Target, a CarD family transcriptional regulator from Bacillota: MYSVGDKVVHPMHGAGTIEEIKEIEIVGKKRQYYVLKFAIGNMVTNVPIENSEEIGIRPVIEKQEAKKALQYFRDAELEDDANWNKRQRDNLIKIKSGDIYQVILVLKELMYREKIKGLSTSERKTLTSAKQIVVSELVLSEVADVSDIESILNDTVDALV

Starting binder, a 63-residue minibinder: MTELQRELLKLYKEFAAERKEQYEELAKQFGIEDEEEIEEFYKDYALETFLYFVYPFLLEEEQ

Backbone model:
Amino acid sequence: MYSVGDKVVHPMHGAGTIEEIKEIEIVGKKRQYYVLKFAIGNMVTNVPIENSEEIGIRPVIEKQEAKKALQYFRDAELEDDANWNKRQRDNLIKIKSGDIYQVILVLKELMYREKIKGLSTSERKTLTSAKQIVVSELVLSEVADVSDIESILNDTVDALV
Amino acid sequence: MTELQRELLKLYKEFAAERKEQYEELAKQFGIEDEEEIEEFYKDYALETFLYFVYPFLLEEEQ
């Protein structure tokens, strides 16, 4: 169970902070919710506490681990698999895995593909999701600010083109 | 359609309408500029966010 002030990652919205724990009534039933404020998009959403683990809420990685994650983005090798349907399905699985290293692989691949071939609408949505998750978690880990992180990501991929 | 499904659908419509401007602005922050793509983003984003919000009721529907 998380407390107010805890930094967590939502599998869809990315990393945020628990601002409040409150009771919400929906269709006549009262349940306890985390109120999450997300680092990117300045958005607030509510997640039922009872289901938070099943939904995939997890802690933000520590700063030292975030440094390793950034280095992994620099070092990870990209696969050149021509099977689009398999890649897209695998990418969606990786994004939902709850493992930032898996999401980083998706992010790097799609950033690279955007620069050399362009992306389908489906791939662009996947890229947006992966980027939102990775960037927000790294920001909340305090490894760097958002502009520094985005520069590292872009420079790394530009060097591969 | 069950009474629970009707109540959830009504709640979803209100939930999405209240957040339309916010989610469309979020799409623009993500670099989505095409009007049709912004509308699609908003609809997808609102639905998925709503499903997490009412998650306990989705488990009850599996009975």

The binder meets the target with two helices. Helix 2 runs from target Lys125, across the loop carrying Met12 and His13, to Ile24, Ile26 and Tyr33 on the target's strands and Glu54 and Ile55 on a nearby helix. Helix 1 touches target Val27, Met43, Thr128 and Gln132. All structures and outcomes here are computational predictions, and none comes from an assay. Mutations are always in the binder, and each trial is compared with the parent, the best design so far.

## Trial 1: Positions 23, 48 and 55

Carrying Tyr23→Asp, Glu48→Leu and Tyr55→Glu, the binder is predicted to bind far worse than the parent. The original residues lie against target Met43, Met12 and the Asn51/Glu54/Ile55 patch, respectively. The variant cannot be placed reliably, but trading two rings for carboxylates, one near acidic target Glu54, is a plausible cause.

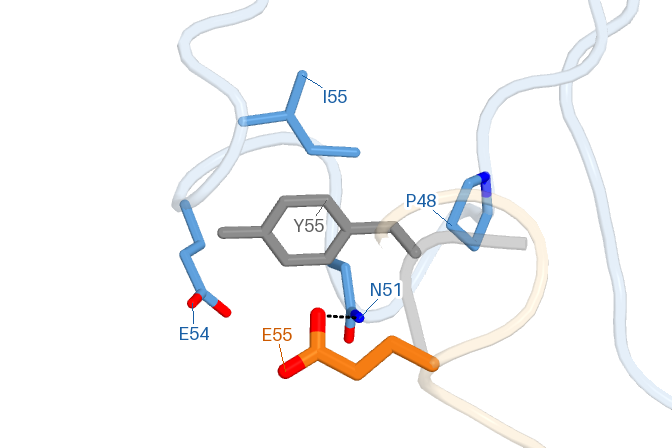
Tyr55→Glu beside target Asn51, Glu54 and Ile55, with the old side chain gray, the new one orange and target residues blue. Throughout, dashed lines are the polar contacts of just the one model drawn; some don't hold up in repeat predictions, and the text doesn't count them.

## Trial 2: Position 59

With Leu59→Lys, the binder is improved in predicted binding. This helix 2 leucine only grazes target Asn51 and Glu54, whereas lysine lies along Glu54 and forms a salt bridge with it. Complementary charge probably explains the gain, and the variant becomes the parent.

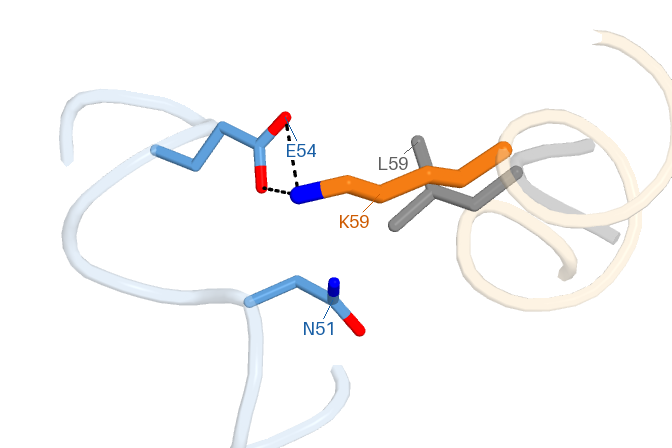
Leu59→Lys with target Asn51 and Glu54.

## Trial 3: Positions 7, 23 and 30

What Glu7→Ile, Tyr23→Trp and Phe30→Tyr do to modelled binding is reduce it sharply. In helix 1, Ile7 and Trp23 only skim target Val27 and Met43, where their predecessors pack, while Tyr30 stays against target Thr128 and Gln132. Binder Glu40 also loses its salt bridge to target Lys125. The fit may have shifted, but no single mutation can be blamed.

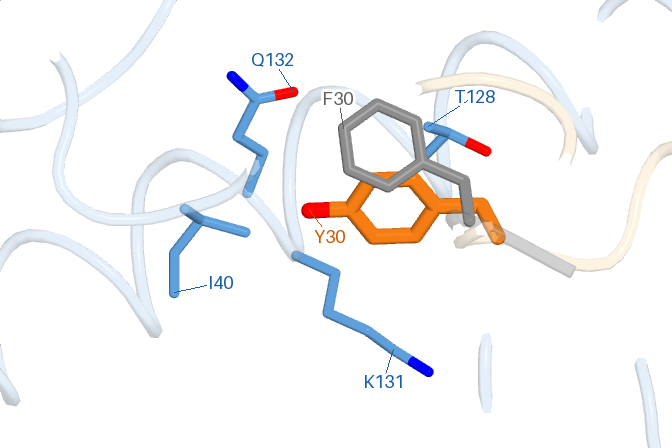
Phe30→Tyr with target Thr128 and Gln132.

## Trial 4: Position 26

When Leu26→Phe is put into helix 1, predicted affinity holds. Leucine barely reaches target Gly41, while the larger ring packs against target Ile40, Gly41, Met43 and Gln132. The added contact brings no clear benefit, so the parent stays.

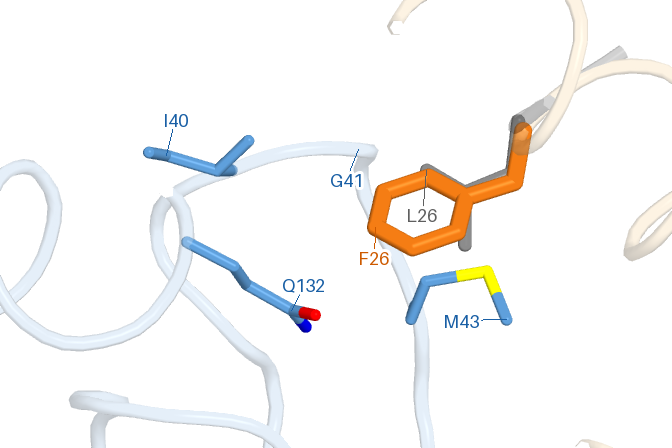
Leu26→Phe with target Ile40, Gly41, Met43 and Gln132.

## Trial 5: Positions 7, 30 and 49

The computed effect of Glu7→Pro, Phe30→Asn and Thr49→Ile is detrimental. Pro7 still touches target Val27, but proline tends to disrupt helices. Asn30 keeps target Thr128 and gives up Gln132. Ile49, in helix 2, packs on target His13 but lacks the hydroxyl with which threonine can hydrogen-bond to it. Any of these could contribute.

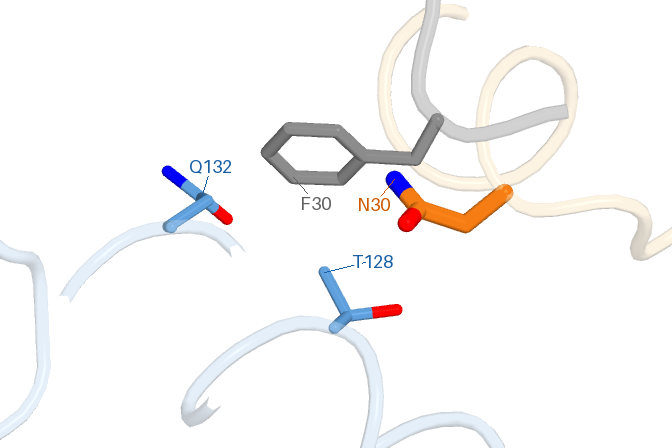
Phe30→Asn with target Thr128 and Gln132.

## Trial 6: Positions 26, 40 and 49

Leu26→Met, Glu40→Leu and Thr49→Trp yield a much looser binder in the prediction. Met26 packs on target Gly41 and Met43, but Leu40 forfeits the salt bridge to target Lys125. Trp49 exchanges the hydrogen bond to target His13 for broad contact with His10, His13, Phe38, Met43 and Thr45. Binder Tyr45 and Glu48 both leave target Met12, suggesting that the bulky indole displaces its neighbors.

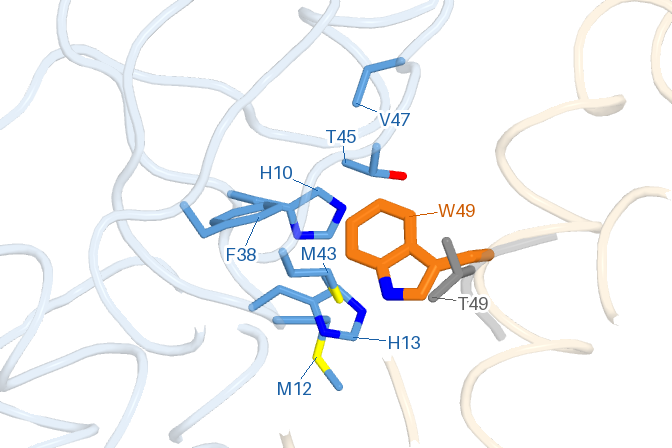
Thr49→Trp with target His10, His13, Phe38, Met43 and Thr45.

## Trial 7: Position 41

Carrying Phe41→Val, the binder is expected to bind far worse. This helix 2 phenylalanine only brushes target Thr128, and valine packs on target Lys125 instead. That exchange hardly explains the loss. Farther away, binder Val54 leaves target Ile26 and binder Tyr55 loses a hydrogen bond to target Glu54, so the ring may help hold the binder in shape.

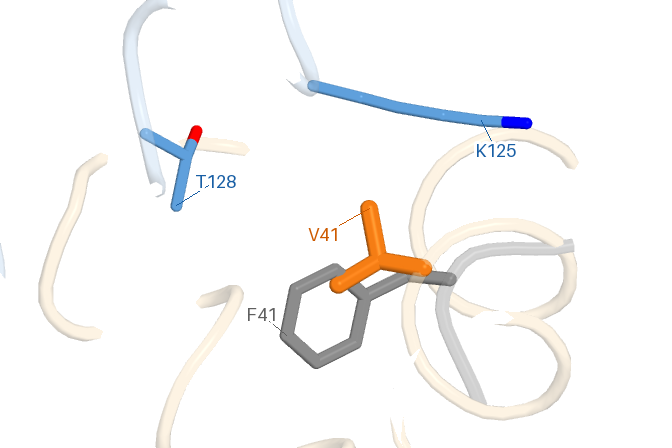
Phe41→Val with target Lys125 and Thr128.

## Trial 8: Position 4

With Leu4→Val, the binder is unchanged in predicted binding. The shorter side chain, at the start of helix 1, almost loses touch with target Val27. Binder Leu8 now packs there and may compensate. The parent is retained.

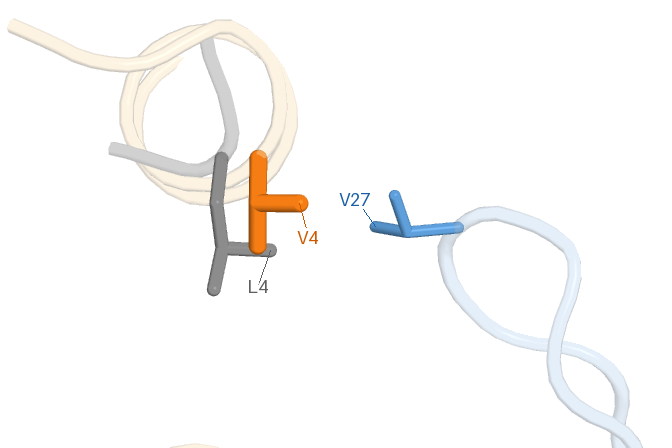
Leu4→Val with target Val27.

## Trial 9: Positions 8, 22 and 48

Leu8→Phe, Gln22→His and Glu48→Ser greatly reduce computed binding. Both helix 1 positions go from slight to closer contact: Phe8 packs on target Val27, and His22 meets target Met43 and hydrogen-bonds to the Asn42 backbone. Short, uncharged Ser48, however, loses glutamate's packing on target Met12 and its salt bridge to target Lys96. That may outweigh the gains, although the mutations are not separated.

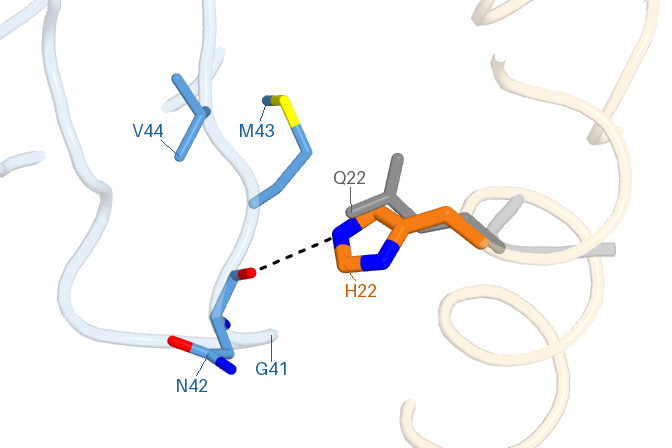
Gln22→His with target Asn42 and Met43.

## Trial 10: Position 40

When Glu40→Ser is put into helix 2, predicted affinity holds. A hydrogen bond to target Lys125 replaces the salt bridge, so a neutral polar partner appears sufficient here. The parent keeps its glutamate.

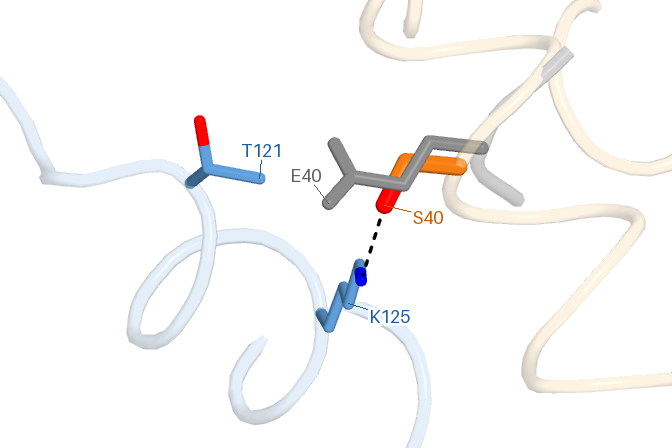
Glu40→Ser with target Thr121 and Lys125.

## Trial 11: Positions 30, 56 and 59

The predicted effect of Phe30→Thr, Pro56→Leu and Lys59→Ala is strongly detrimental. In the parent, Phe30 rests on target Thr128 and Gln132, Pro56 on target Arg31 and Pro48, and Lys59 pairs with target Glu54. The variant has no trustworthy pose. Alanine cannot form the salt bridge, and replacing proline may reshape the end of helix 2.

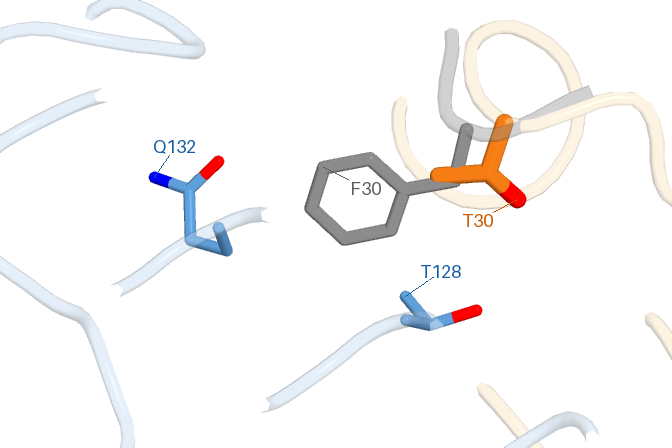
Phe30→Thr with target Thr128 and Gln132, the variant laid onto the parent's pose.

## Trial 12: Positions 26, 30 and 32

Leu26→Phe, Phe30→Asn and Ile32→Phe yield a tighter binder in the prediction. Phe26 now covers target Met43, Thr128 and Gln132, the last two previously met by Phe30. Asn30 retains target Thr128 and adds a backbone-mediated hydrogen bond to target Arg124. In the binder's loop, where isoleucine makes no lasting contact, Phe32 lies against target Arg124 and Lys125, whose long side chains suit an aromatic ring.

Leu26→Phe alone is neutral, and Phe30→Asn belongs to the weaker variant of trial 5. The gain may therefore come from Phe32 or from the combination. All three pass into the new parent.

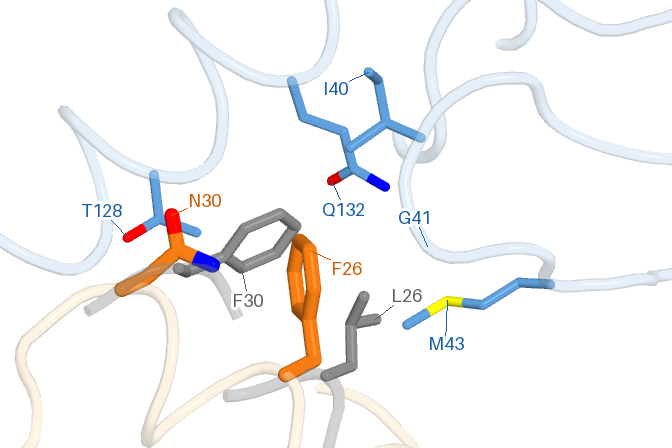
Leu26→Phe and Phe30→Asn with target Met43, Thr128 and Gln132.

## Trial 13: Position 48

Carrying Glu48→Arg, the binder is predicted to bind like the parent, which stays. Arginine packs on target Met12 as glutamate does, although binder Asp44 loses its salt bridge to target Lys125. Tolerance of this reversal suggests that negative charge is dispensable at position 48.

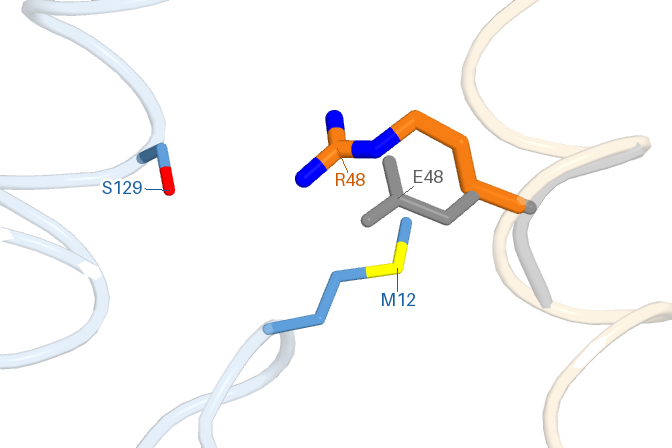
Glu48→Arg with target Met12 and Ser129.

## Trial 14: Position 57

With Phe57→Thr, the binder is unchanged in modelled binding. Near the end of helix 2, the ring's packing on target Ile26, Val27 and Lys29 gives way to a hydrogen bond with target Arg31. Binder Glu60 gains a salt bridge to target Lys29, so polar contacts may offset the loss. The mutation is not kept.

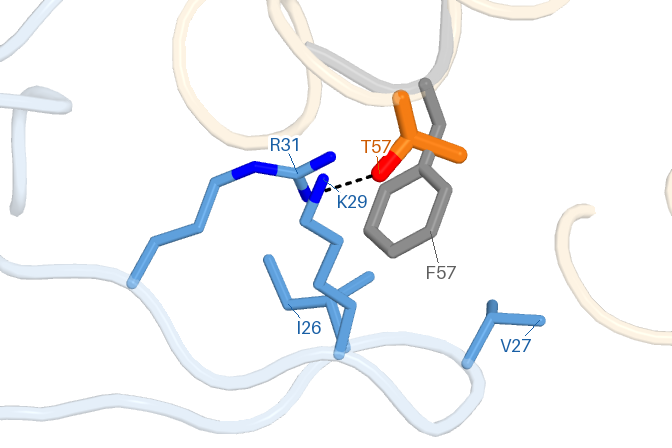
Phe57→Thr with target Ile26, Val27, Lys29 and Arg31.

## Trial 15: Positions 23, 48 and 52

Tyr23→Ala, Glu48→Gln and Tyr52→Leu reduce predicted binding substantially. Ala23 scarcely reaches target Met43, and Gln48 leaves target Met12. Leu52 keeps target His10 and Ile55 and adds Val47, but loses Pro11 and Met12. Binder Tyr45 also loses target Met12 and its hydrogen bonds to target His13 and Gln132. The collective retreat from this loop is a likely cause.

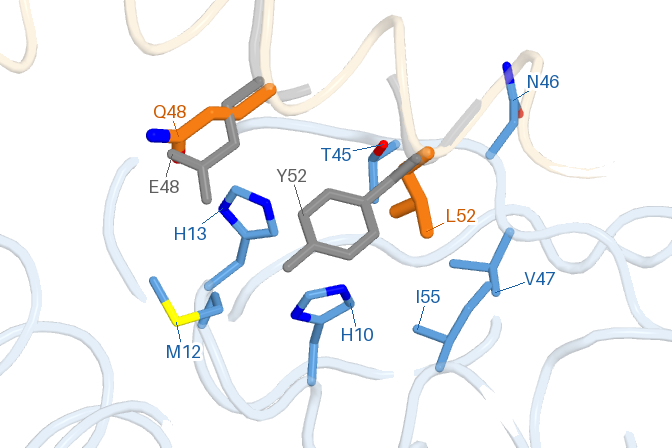
Tyr52→Leu and Glu48→Gln with target His10, Met12, His13, Val47 and Ile55.

## Trial 16: Position 45

When Tyr45→Trp is put into helix 2, predicted affinity holds. Tryptophan still packs on target Met12 and His13, but gives up target Met43 and the hydrogen bonds to His13 and Gln132. Aromatic packing seems to matter more here than those bonds. The parent stays.

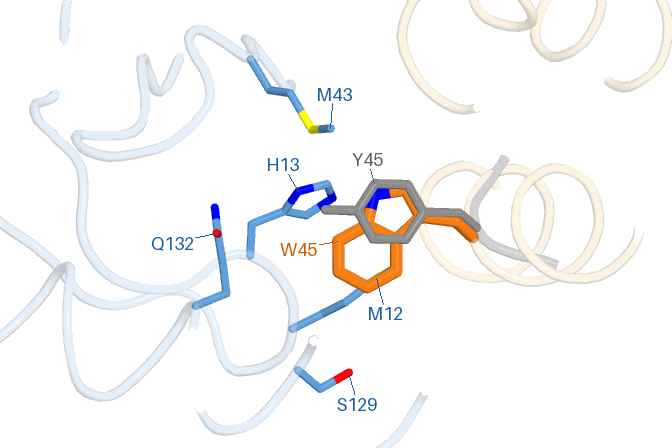
Tyr45→Trp with target Met12, His13, Met43 and Gln132.

## The resulting design

The best design is the trial 12 variant, carrying Leu26→Phe, Phe30→Asn, Ile32→Phe and Leu59→Lys. It is predicted to bind better than the starting binder, through a confidently modelled interface.

Final binder: MTELQRELLKLYKEFAAERKEQYEEFAKQNGFEDEEEIEEFYKDYALETFLYFVYPFLKEEEQ

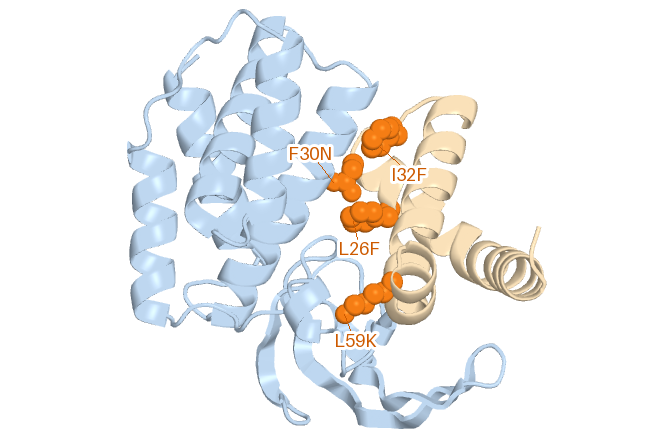
The final complex, with the target pale blue, the binder pale orange and side chains that differ from the start as orange spheres.

The predictions favor a binder that covers the target's His10–His13 loop with an aromatic residue at 45, a small hydrogen-bonding threonine at 49, tyrosine at 52 and a long side chain of either charge at 48. Binder Tyr23 rests on target Met43, and Tyr55 on target Ile55. Positions 23, 49, 52 and 55 change only alongside others, so their individual needs remain inferences. Binder Phe53 packs on target Ile24, Ile26 and Tyr33 but is never varied.

Around this core, the predictions favor lysine at 59 opposite target Glu54, and Phe26, Asn30 and Phe32 together along the target helix bearing Arg124 and Gln132. Target Lys125 accepts either glutamate or serine at binder position 40, and positions 4 and 57 tolerate smaller residues.

The predictions argue against shrinking binder Phe41 to valine, despite its modest contact, and against combinations that strip out the Tyr23 ring or pull the binder off target Met12. Added bulk that merely touches more of the target is no assurance of better predicted binding.